Substitutions in an antibody Fv against a fatty-acid binding domain protein

The target was a lipocalin/cytosolic fatty-acid binding domain-containing protein from Neocopepoda.

Target sequence (residues named without a prefix): MSYQGKYQRTSAENYEELLKALNVNYLLRKAATVSSPVLEVTGEGEEWSFKTSTAIKSMELKFKLGEEFDETTPDGREVRALVTKDGDKFISVQTAKKEGEKSTKTVREFKGDEVIQTIEIVGGDLVCTQVFKRV

Starting Fv (heavy chain H: and light chain L:, each numbered sequentially): VH: EVQLVQSGAEVKKPGESLKISCKGSGYTSKHQFDGWVRQMPGKGLEWMGLIQPEDSGTEYSPSFQGQVTISADKSITTAYLQWSSLKASDTAMYYCARLLFPDPQFEMSWGQGTLVTVSS VL: DIVMTQTPLSSPVTLGQPASISCRSSQSLDPPDLPMGLSWLQQRPGQPPRLLIYETSNRKSGVPDRFSGSGAGTDFTLKISRVEAEDVGVYYCMQDLLNPFTFGGGTKVEIK

In silico complex, binder last:
Amino acid sequence: MSYQGKYQRTSAENYEELLKALNVNYLLRKAATVSSPVLEVTGEGEEWSFKTSTAIKSMELKFKLGEEFDETTPDGREVRALVTKDGDKFISVQTAKKEGEKSTKTVREFKGDEVIQTIEIVGGDLVCTQVFKRV
Amino acid sequence: EVQLVQSGAEVKKPGESLKISCKGSGYTSKHQFDGWVRQMPGKGLEWMGLIQPEDSGTEYSPSFQGQVTISADKSITTAYLQWSSLKASDTAMYYCARLLFPDPQFEMSWGQGTLVTVSS
Amino acid sequence: DIVMTQTPLSSPVTLGQPASISCRSSQSLDPPDLPMGLSWLQQRPGQPPRLLIYETSNRKSGVPDRFSGSGAGTDFTLKISRVEAEDVGVYYCMQDLLNPFTFGGGTKVEIK
């Protein structure tokens, strides 16, 4: 199964709750829940790129599996990120650089024409589940 | 243009209740959020919270959670800020701000302010 | 809370000369998939605030083109290319990314 391609978000569960737990304000939480971003996956082997695009913004995350890198999360946290691969799952851990800020874990599971993305705060019980479908 | 007209200045004693209002003229039915901002005498601006009148959803600044109530009556395009028991430290200018997002761009309009004076 | 640090506190300026106001946030206001959460407000003496710039660099309709905003991440700037008498007042940066919204401490622009 090829992972490369474009996938559009078609559903999200607990996304507003996740954003609230990350302290994103009410106005932006409402805007984000109606957004339908496109994820573009490129790369192979150990080097990958996840490019997320909306009508107003595009961000590209390039990484090498197993090598830590710096990332700014959607809510503005500066984190140290590490992506590993377990079968069809890309497992990303975003470790907070500042004491008191939250660390997060994102799992992207590739299932043919779908990507199941789960996001959770480390140490918390909330799981946000998003479905992206190949376009 | 949307104009926001706030209720008039108030002089109160500690312990009294108060409800001030902010009425929009030229109201639209778009994604509207009504917020409240405090400006203490000679000081800067402090965000108190907002309401989305469409679904009555509110979000307060932690510093004001439990201290005030934000409400709205969408049938008359009016938002409210309410205290159950005023303190002298509530003496300030209170502004409402109406945020529209997006339509077709972000918009923010401000009321003229309501001066609240609380003294014994 | 996101701390917004504004400099200078006071900016006396000669009519027709430029003014520049800096705003620094304690964390990034440049989210990957949302609009930038940085606005600039003007409060003229005895008046309510009014929106000048939204999303870092977009002028609100009716705001003169002598006002411009720029920046990214944690560093933002408001510039007035040629200060006019009507520009006297206090300018605030504001972030609307996280709850609560927070404001800079203000910069007083005045004619010397």
């Amino acid at each position: 199964m090829s992972y490369q391609g474009k996938y559009q978000r078609t559903s999200a569960e607990n996304y507003e709750e996740l954003l609230k737990a990350l302290n994103v304000n009410y106005l932006l939480r409402k805007a984000a829940t109606v957004s339908s971003p496109v994820l573009e996956v490129t790369g192979e082997g150990e080097e990958w790129s996840f490019k997320t695009s909306t009508a107003i913004k595009s961000m590209e995350l390039k990484f090498k599996l197993g090598e830590e890198f710096d990332e700014t999360t959607p809510d503005g946290r500066e984190v140290r990120a590490l992506v590993t691969k377990d079968g069809d799952k890309f497992i990303s851990v975003q470790t907070a650089k500042k004491e008191g800020e939250k660390s997060t874990k994102t799992v992207r599971e590739f299932k043919g024409d779908e990507v199941i993305q789960t996001i959770e705060i480390v140490g918390g019980d909330l799981v946000c589940t998003q479905v992206f479908k190949r376009v | 243009e949307v104009q926001l007209v706030q209720s008039g200045a108030e002089v109160k004693k500690p312990g009294e209740s108060l409800k001030i209002s902010c009425k929009g003229s030229g109201y639209t039915s778009k994604h509207q959020f009504d917020g409240w901002v405090r400006q203490m005498p000679g000081k800067g601006l402090e965000w108190m919270g907002l309401i989305q009148p469409e679904d009555s959803g509110t979000e307060y600044s932690p510093s004001f959670q439990g201290q005030v109530t934000i409400s709205a009556d969408k049938s008359i395009t009016t938002a409210y800020l309410q205290w159950s028991s005023l303190k002298a430290s509530d003496t300030a200018m209170y502004y409402c701000a109406r945020l529209l997002f997006p339509d077709p761009q972000f918009e923010m309009s401000w009321g003229q302010g309501t001066l609240v004076t609380v003294s014994s | 809370d996101i701390v917004m640090t504004q400099t200078p506190l006071s900016s006396p300026v000669t009519l027709g000369q430029p003014a520049s106001i800096s705003c620094r946030s304690s964390q990034s206001l440049d989210p990957p998939d949302l609009p930038m959460g940085l606005s600039w407000l003007q409060q003229r003496p005895g008046q309510p605030p009014r929106l000048l710039i939204y999303e870092t660099s977009n002028r609100k309709s009716g705001v003169p083109d002598r006002f411009s905003g720029s920046g990214a991440g944690t560093d933002f700037t408001l510039k007035i290319s040629r200060v006019e008498a009507e520009d006297v007042g206090v300018y605030y940066c504001m972030q609307d990314l996280l709850n609560p919204f927070t404001f800079g401490g203000g910069t007083k622009v005045e004619i010397k």

All structures were models, and effects on binding were predicted from them rather than measured.

1. The first step substituted Q to D at position H:52 and D to E at position L:33. H:Q52 had rested against target Y26, while L:D33 had only grazed Y15, T54 and P74. With the binder carrying both, its predicted affinity rose, and this design became the reference. H:D52 added a hydrogen bond to Y26, and L:E33 formed a salt bridge with R9 and a hydrogen bond to Y15. Glutamate's extra methylene probably brought its carboxylate within reach, although either substitution could have supplied the gain.

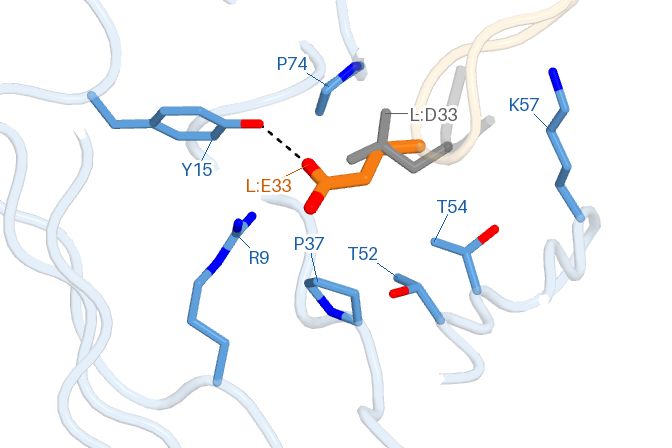
D to E at L:33, with the old side chain gray, the new one orange, and target residues including R9 and Y15 blue. Here and below, any dashes link polar atoms that lie close in one sampled model; some don't hold up in repeat predictions, and the text doesn't count them.

2. This step substituted M to F at position L:36, L to K at L:98 and N to H at L:99. L:M36 had brushed K57, L:L98 had lain against N23 and V24, and L:N99 had touched N25 and bonded to N23 through its backbone. When these were made, the binder was predicted to bind far worse, and the reference stood. L:F36 met L28, L:H99 kept the backbone bonds, and L:K98 paired with D75 but left V24. The cost of desolvating lysine may have outweighed its salt bridge.

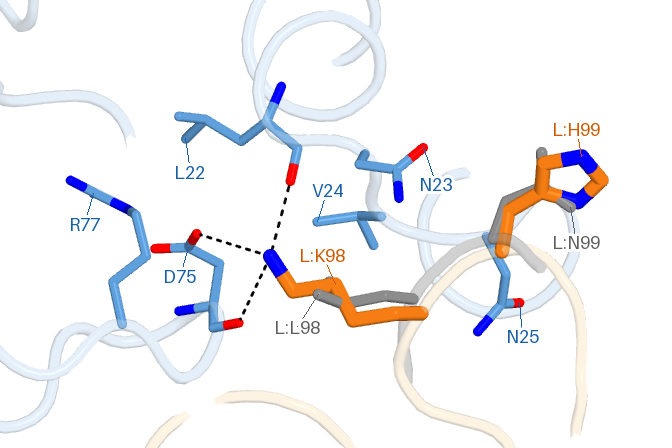
L to K at L:98 and N to H at L:99, with target N23, V24, N25 and D75.

3. Next came P to A at position L:31 and P to D at position L:35. L:P31 had touched P74 and bonded to K57 through its backbone, while L:P35 had skimmed L28, I56 and K57. With these applied, computed binding went up, and both were carried forward. L:A31 kept only the P74 contact, L:D35 formed a salt bridge with K57, and the backbone of L:P32 bonded to T54. Removing the prolines may have let the loop resettle with an acid beside the lysine.

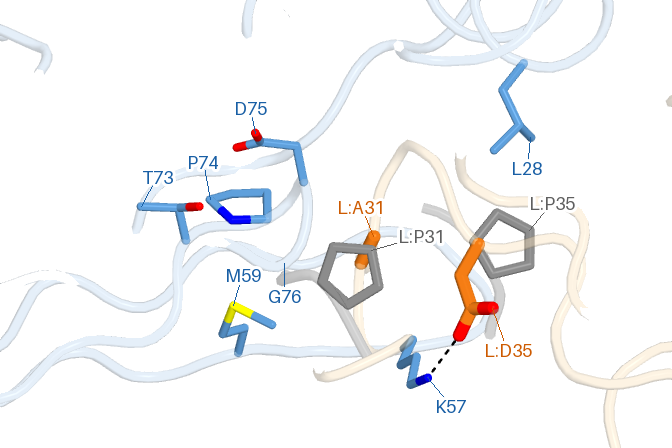
P to A at L:31 and P to D at L:35, with target K57 and P74.

4. The substitutions were E to R at position L:33 and L to F at position L:97. L:E33 had engaged R9, Y15 and nearby residues, while L:L97 had touched L28 and D75 and made backbone bonds to N25. Once these were made, the modelled grip was far looser than that of the reference, which was retained. The variant could not be placed reliably, so its contacts were unknown. Repulsion between arginine and R9, or crowding by phenylalanine, was plausible.

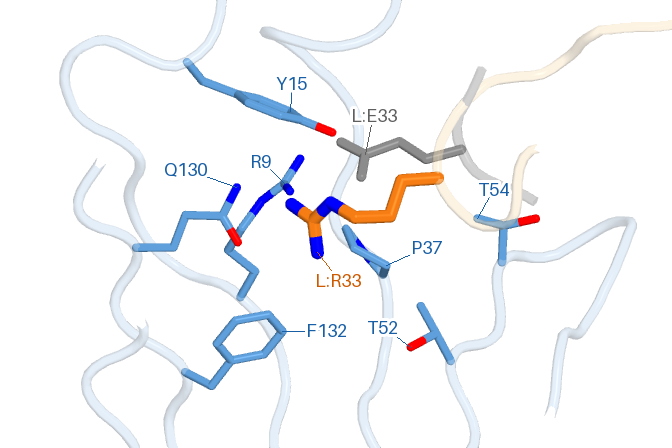
E to R at L:33, laid onto the earlier design's pose, with target R9, Y15 and P37.

5. This step combined F to L at position H:101 with D to V at position L:35. H:F101 had covered L28 and A31, and L:D35 had paired with K57. The combination was expected to weaken binding and was dropped. H:L101 touched L27 and A31, while L:V35 traded the salt bridge for contact with I56. The hydrogen bond from H:D52 to Y26 also disappeared. Poorer coverage of the nonpolar helix surface and loss of K57 could each have contributed.

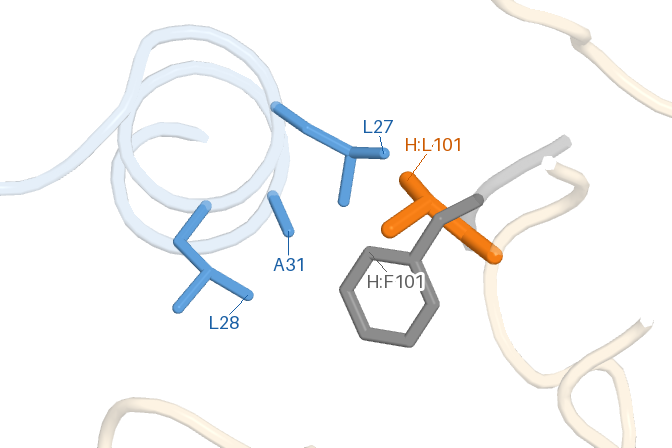
F to L at H:101, with target L27, L28 and A31.

6. D to F at position H:55 accompanied Q to K at position L:27. H:D55 had scarcely reached Y26, and L:Q27 had hydrogen-bonded to the backbone of D75 and G76. With the binder carrying both, predicted affinity held about steady, and the reference was unchanged. H:F55 remained at the fringe of Y26, while L:K27 exchanged the hydrogen bonds for a salt bridge with target E101. These polar interactions were perhaps of similar worth.

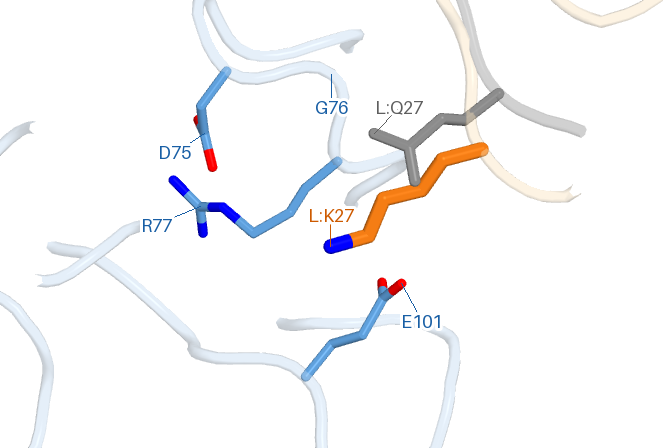
Q to K at L:27, with target D75, G76 and E101.

7. This step substituted L to K at position L:98, N to H at L:99 and F to I at L:101. L:L98 had touched V24, L:N99 had bonded to N23, and both L:N99 and L:F101 had lain against N25. When these were made, the binder was predicted to bind worse, and none was kept. L:K98 again left V24 and paired with D75, L:H99 preserved the backbone bonds, and L:I101 merely grazed L27. The substitutions shared with step 2 were the likeliest cause.

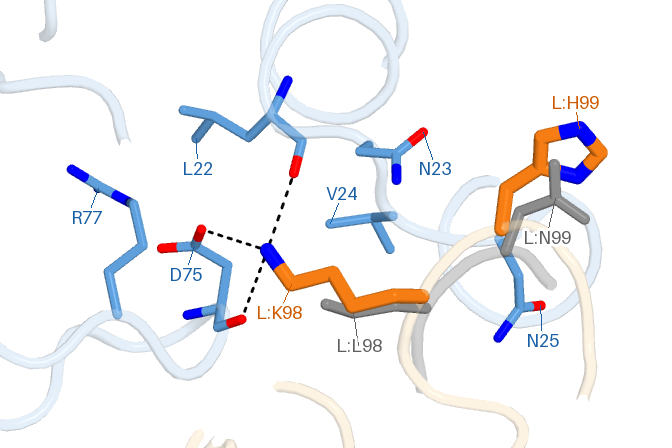
L to K at L:98 and N to H at L:99, with target L22, N23, V24 and D75.

8. F to L at position H:101 was paired with D to F at position L:30. H:F101 had contacted L28 and A31, and L:D30 had formed a salt bridge with K57. With these applied, computed binding went down, so the reference remained. H:L101 again shifted from L28 to L27, L:F30 lay against M59 and T72, and H:D52 lost Y26. The new nonpolar contacts apparently failed to repay these losses and the broken salt bridge.

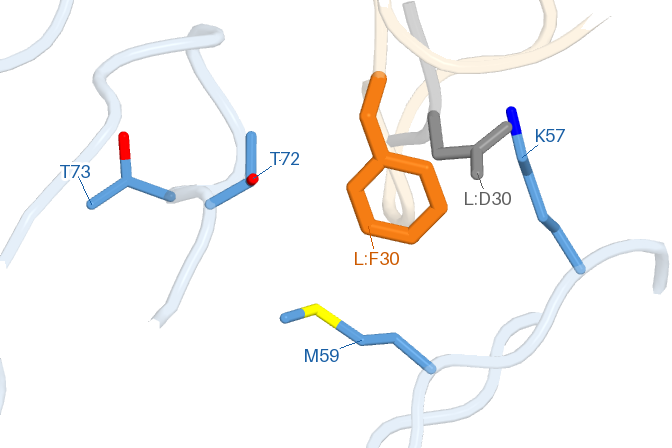
D to F at L:30, with target K57, M59 and T72.

9. The substitutions were D to A at position H:55, D to L at L:96 and F to I at L:101. H:D55 had brushed Y26, the backbone of L:D96 had bonded to N25, and L:F101 had rested on N25. Once these were made, the modelled grip was tighter, giving a new reference. L:L96 kept the backbone bond, while H:A55 and L:I101 made only glancing contact. The contacts did not explain the gain, though removing unpaired carboxylates may have lowered the cost of desolvation.

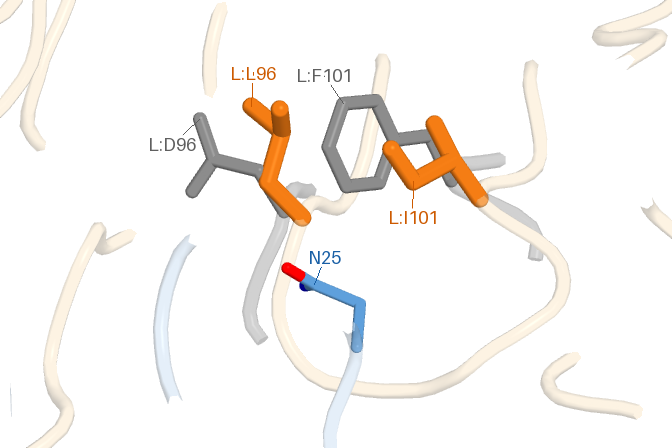
D to L at L:96 and F to I at L:101, with target N25.

10. Next came G to K at position H:57 and L to G at position L:97. H:G57 had hardly touched Y26, while L:L97 had contacted D75 and made backbone bonds to N25. The pair was expected to weaken binding greatly and was discarded. H:K57 reached Y26, but L:G97 retained only the bond to the N25 backbone. Glycine probably removed useful packing and loosened the loop, although the lysine could also have been costly.

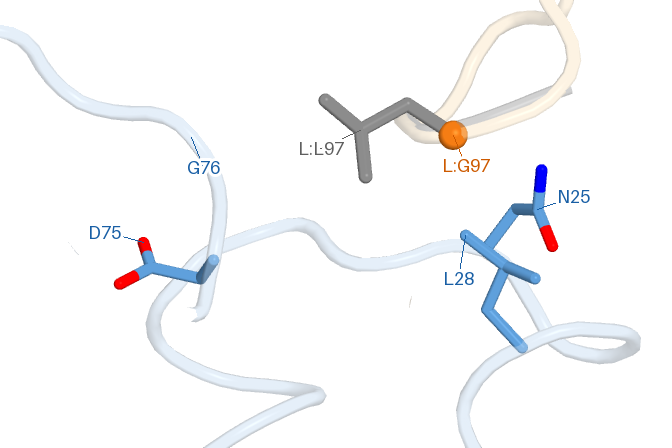
L to G at L:97, with target N25, L28 and D75.

11. This step substituted D to I at position H:52, G to F at H:57 and N to S at L:99. H:D52 had hydrogen-bonded to Y26, H:G57 had skimmed it, and L:N99 had engaged N23 and N25. With the binder carrying all three, predicted affinity fell steeply, and the reference stood. No dependable model of the complex emerged. Isoleucine could not have kept the side-chain hydrogen bond, and phenylalanine might have crowded Y26, but these explanations remained conjecture.

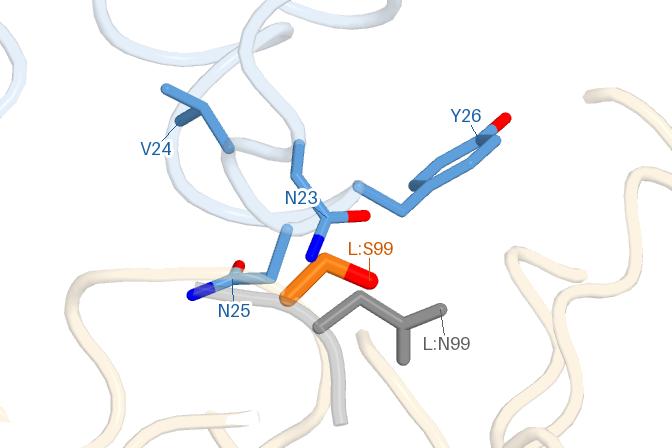
N to S at L:99, laid onto the earlier design's pose, with target N23 and N25.

12. L to D at position H:99 accompanied E to Y at position L:33. H:L99 had lain against target L27, while L:E33 had bonded to R9 and Y15 and touched P37. When these were made, the binder was predicted to bind far worse, and neither was kept. H:D99 had no stable contact, H:F101 lost L27 and L28, and L:Y33 turned to T52 and T54. An acid probably suited the nonpolar patch poorly, and tyrosine lacked the charge to pair with R9.

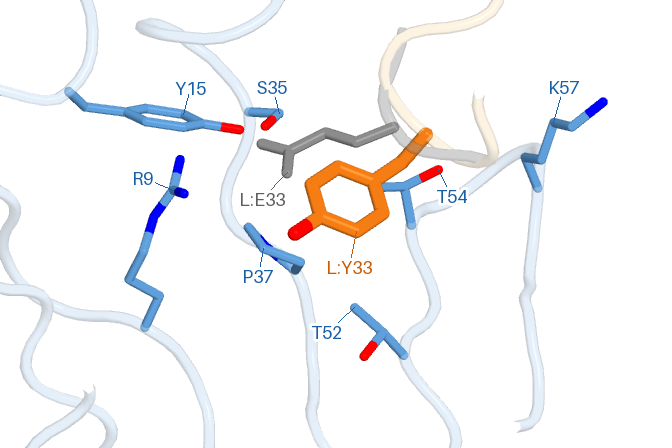
E to Y at L:33, with target R9, Y15, T52 and T54.

13. The substitutions were D to V at position H:52 and L to S at position L:98. H:D52 had hydrogen-bonded to Y26, and L:L98 had covered N23 and V24. With these applied, computed binding went down sharply, leaving the reference in place. H:V52 touched Y26 without bonding to it, while L:S98 bonded to the N23 backbone but gave up leucine's packing. The new hydrogen bond apparently could not offset the combined losses.

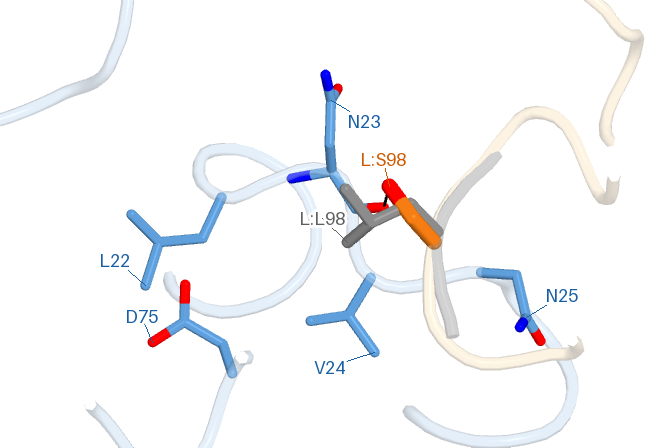
L to S at L:98, with target N23 and V24.

14. This step combined G to V at position H:57 with N to L at position L:99. H:G57 had grazed Y26, while L:N99 had touched N25 and made backbone bonds to N23. Once these were made, the modelled grip was far looser, and the variant was set aside. H:V57 met Y26 as H:L50 lost it, and L:L99 kept N25 but lost the N23 bonds. Since those bonds involved the binder's backbone, the loop had probably shifted.

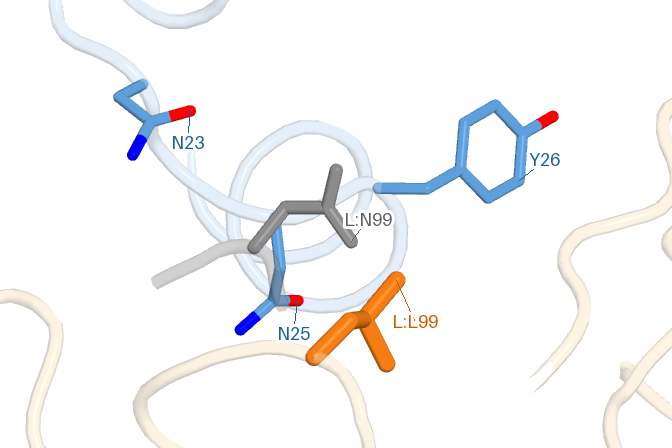
N to L at L:99, with target N23, N25 and Y26.

15. Next came F to L at position H:101, P to G at H:102 and N to H at L:99. H:F101 had spanned L27, L28 and A31, H:P102 had brushed V34, and L:N99 had engaged N23 and N25. The set was expected to weaken binding and was not adopted. H:L101 reached only L27, H:G102 made no lasting contact, and L:H99 kept the backbone bonds. A smaller side chain on a more flexible loop probably covered the helix less well.

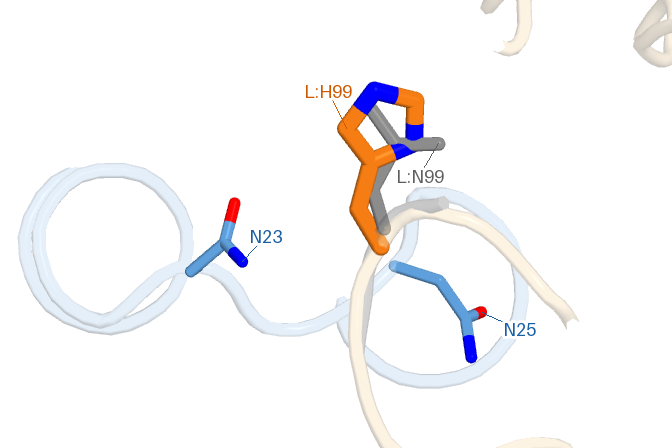
N to H at L:99, with target N23 and N25.

16. P to T at position H:104 was paired with D to Y at position L:35. H:P104 had made no consistent contact, while L:D35 had formed a salt bridge with K57. With the binder carrying both, predicted affinity rose, and the variant became the reference. L:Y35 lay against I56 and K57, and L:E33 gained a hydrogen bond to target S35. Aromatic packing may have been worth more than the charge pair, although H:T104, still without steady contact, could have helped indirectly.

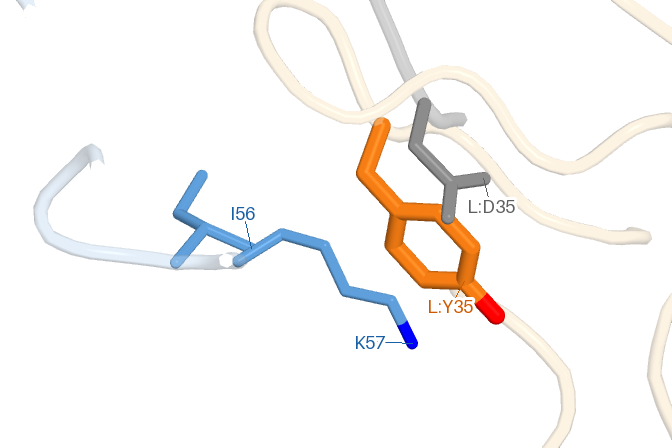
D to Y at L:35, with target I56 and K57.

17. This step substituted Y to D at position L:35 and N to H at position L:99. L:Y35 had covered I56 and K57, and L:N99 had engaged N23 and N25. When these were made, the binder was predicted to bind far worse, and the reference stood. L:D35 regained the salt bridge but left I56. L:H99 kept the backbone bonds, while L:L98 lost N23 and L:E33 lost S35. Removing the ring probably mattered, and histidine may have disturbed its neighbour.

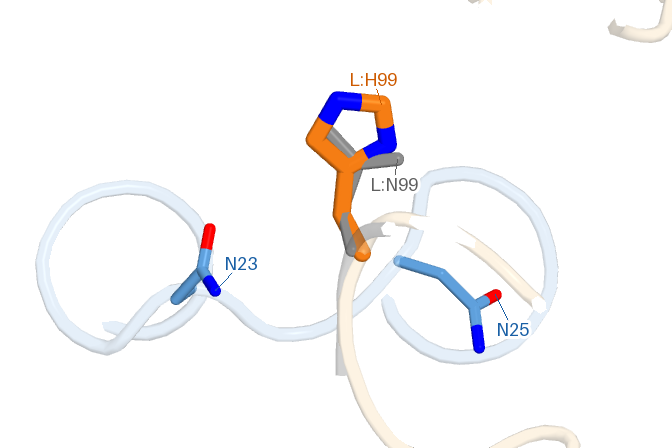
N to H at L:99, beside target N23 and N25.

The best design came from step 16 and also carried the substitutions of steps 1, 3 and 9, with tyrosine superseding aspartate at L:35. It was predicted to bind far better than the starting Fv, and its interface was modelled with confidence.

Final sequence: VH: EVQLVQSGAEVKKPGESLKISCKGSGYTSKHQFDGWVRQMPGKGLEWMGLIDPEASGTEYSPSFQGQVTISADKSITTAYLQWSSLKASDTAMYYCARLLFPDTQFEMSWGQGTLVTVSS VL: DIVMTQTPLSSPVTLGQPASISCRSSQSLDAPELYMGLSWLQQRPGQPPRLLIYETSNRKSGVPDRFSGSGAGTDFTLKISRVEAEDVGVYYCMQLLLNPITFGGGTKVEIK

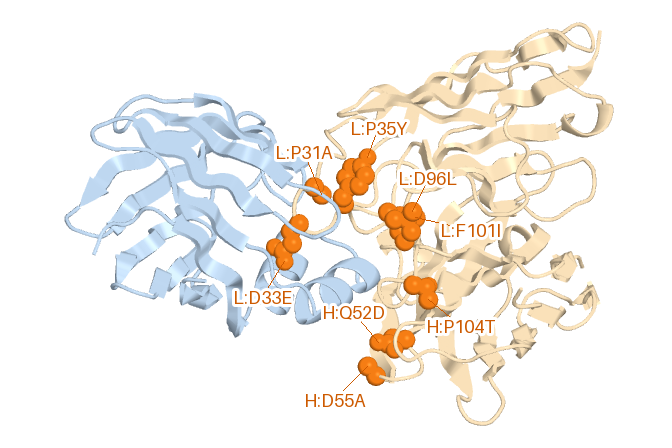
The whole final complex, with the target pale blue, the binder pale orange, and side chains that differ from the start as orange spheres.

Because substitutions always came in groups, the preferences of single positions remained inferences. In the first light-chain loop, the predictions favored glutamate at L:33, reaching R9 and Y15, and tyrosine at L:35, against I56 and K57. In the third, they favored leucines from L:96 to L:98 and asparagine at L:99, a stretch whose backbone bonded to N23 and N25. In the heavy chain, they favored a short hydrogen-bonding side chain, H:D52, at Y26, and the large nonpolar H:L99 and H:F101 over the patch of L27, L28 and A31. H:F33 and H:E59 also held this helix but were never varied.

The predictions disfavored designs that removed the acid at L:30, L:33 or H:52, put a charge at H:99 or L:98, shrank H:F101, L:L97 or L:L98, or replaced H:G57 or L:N99. A new salt bridge or hydrogen bond was generally not favored when it came at the expense of nonpolar packing.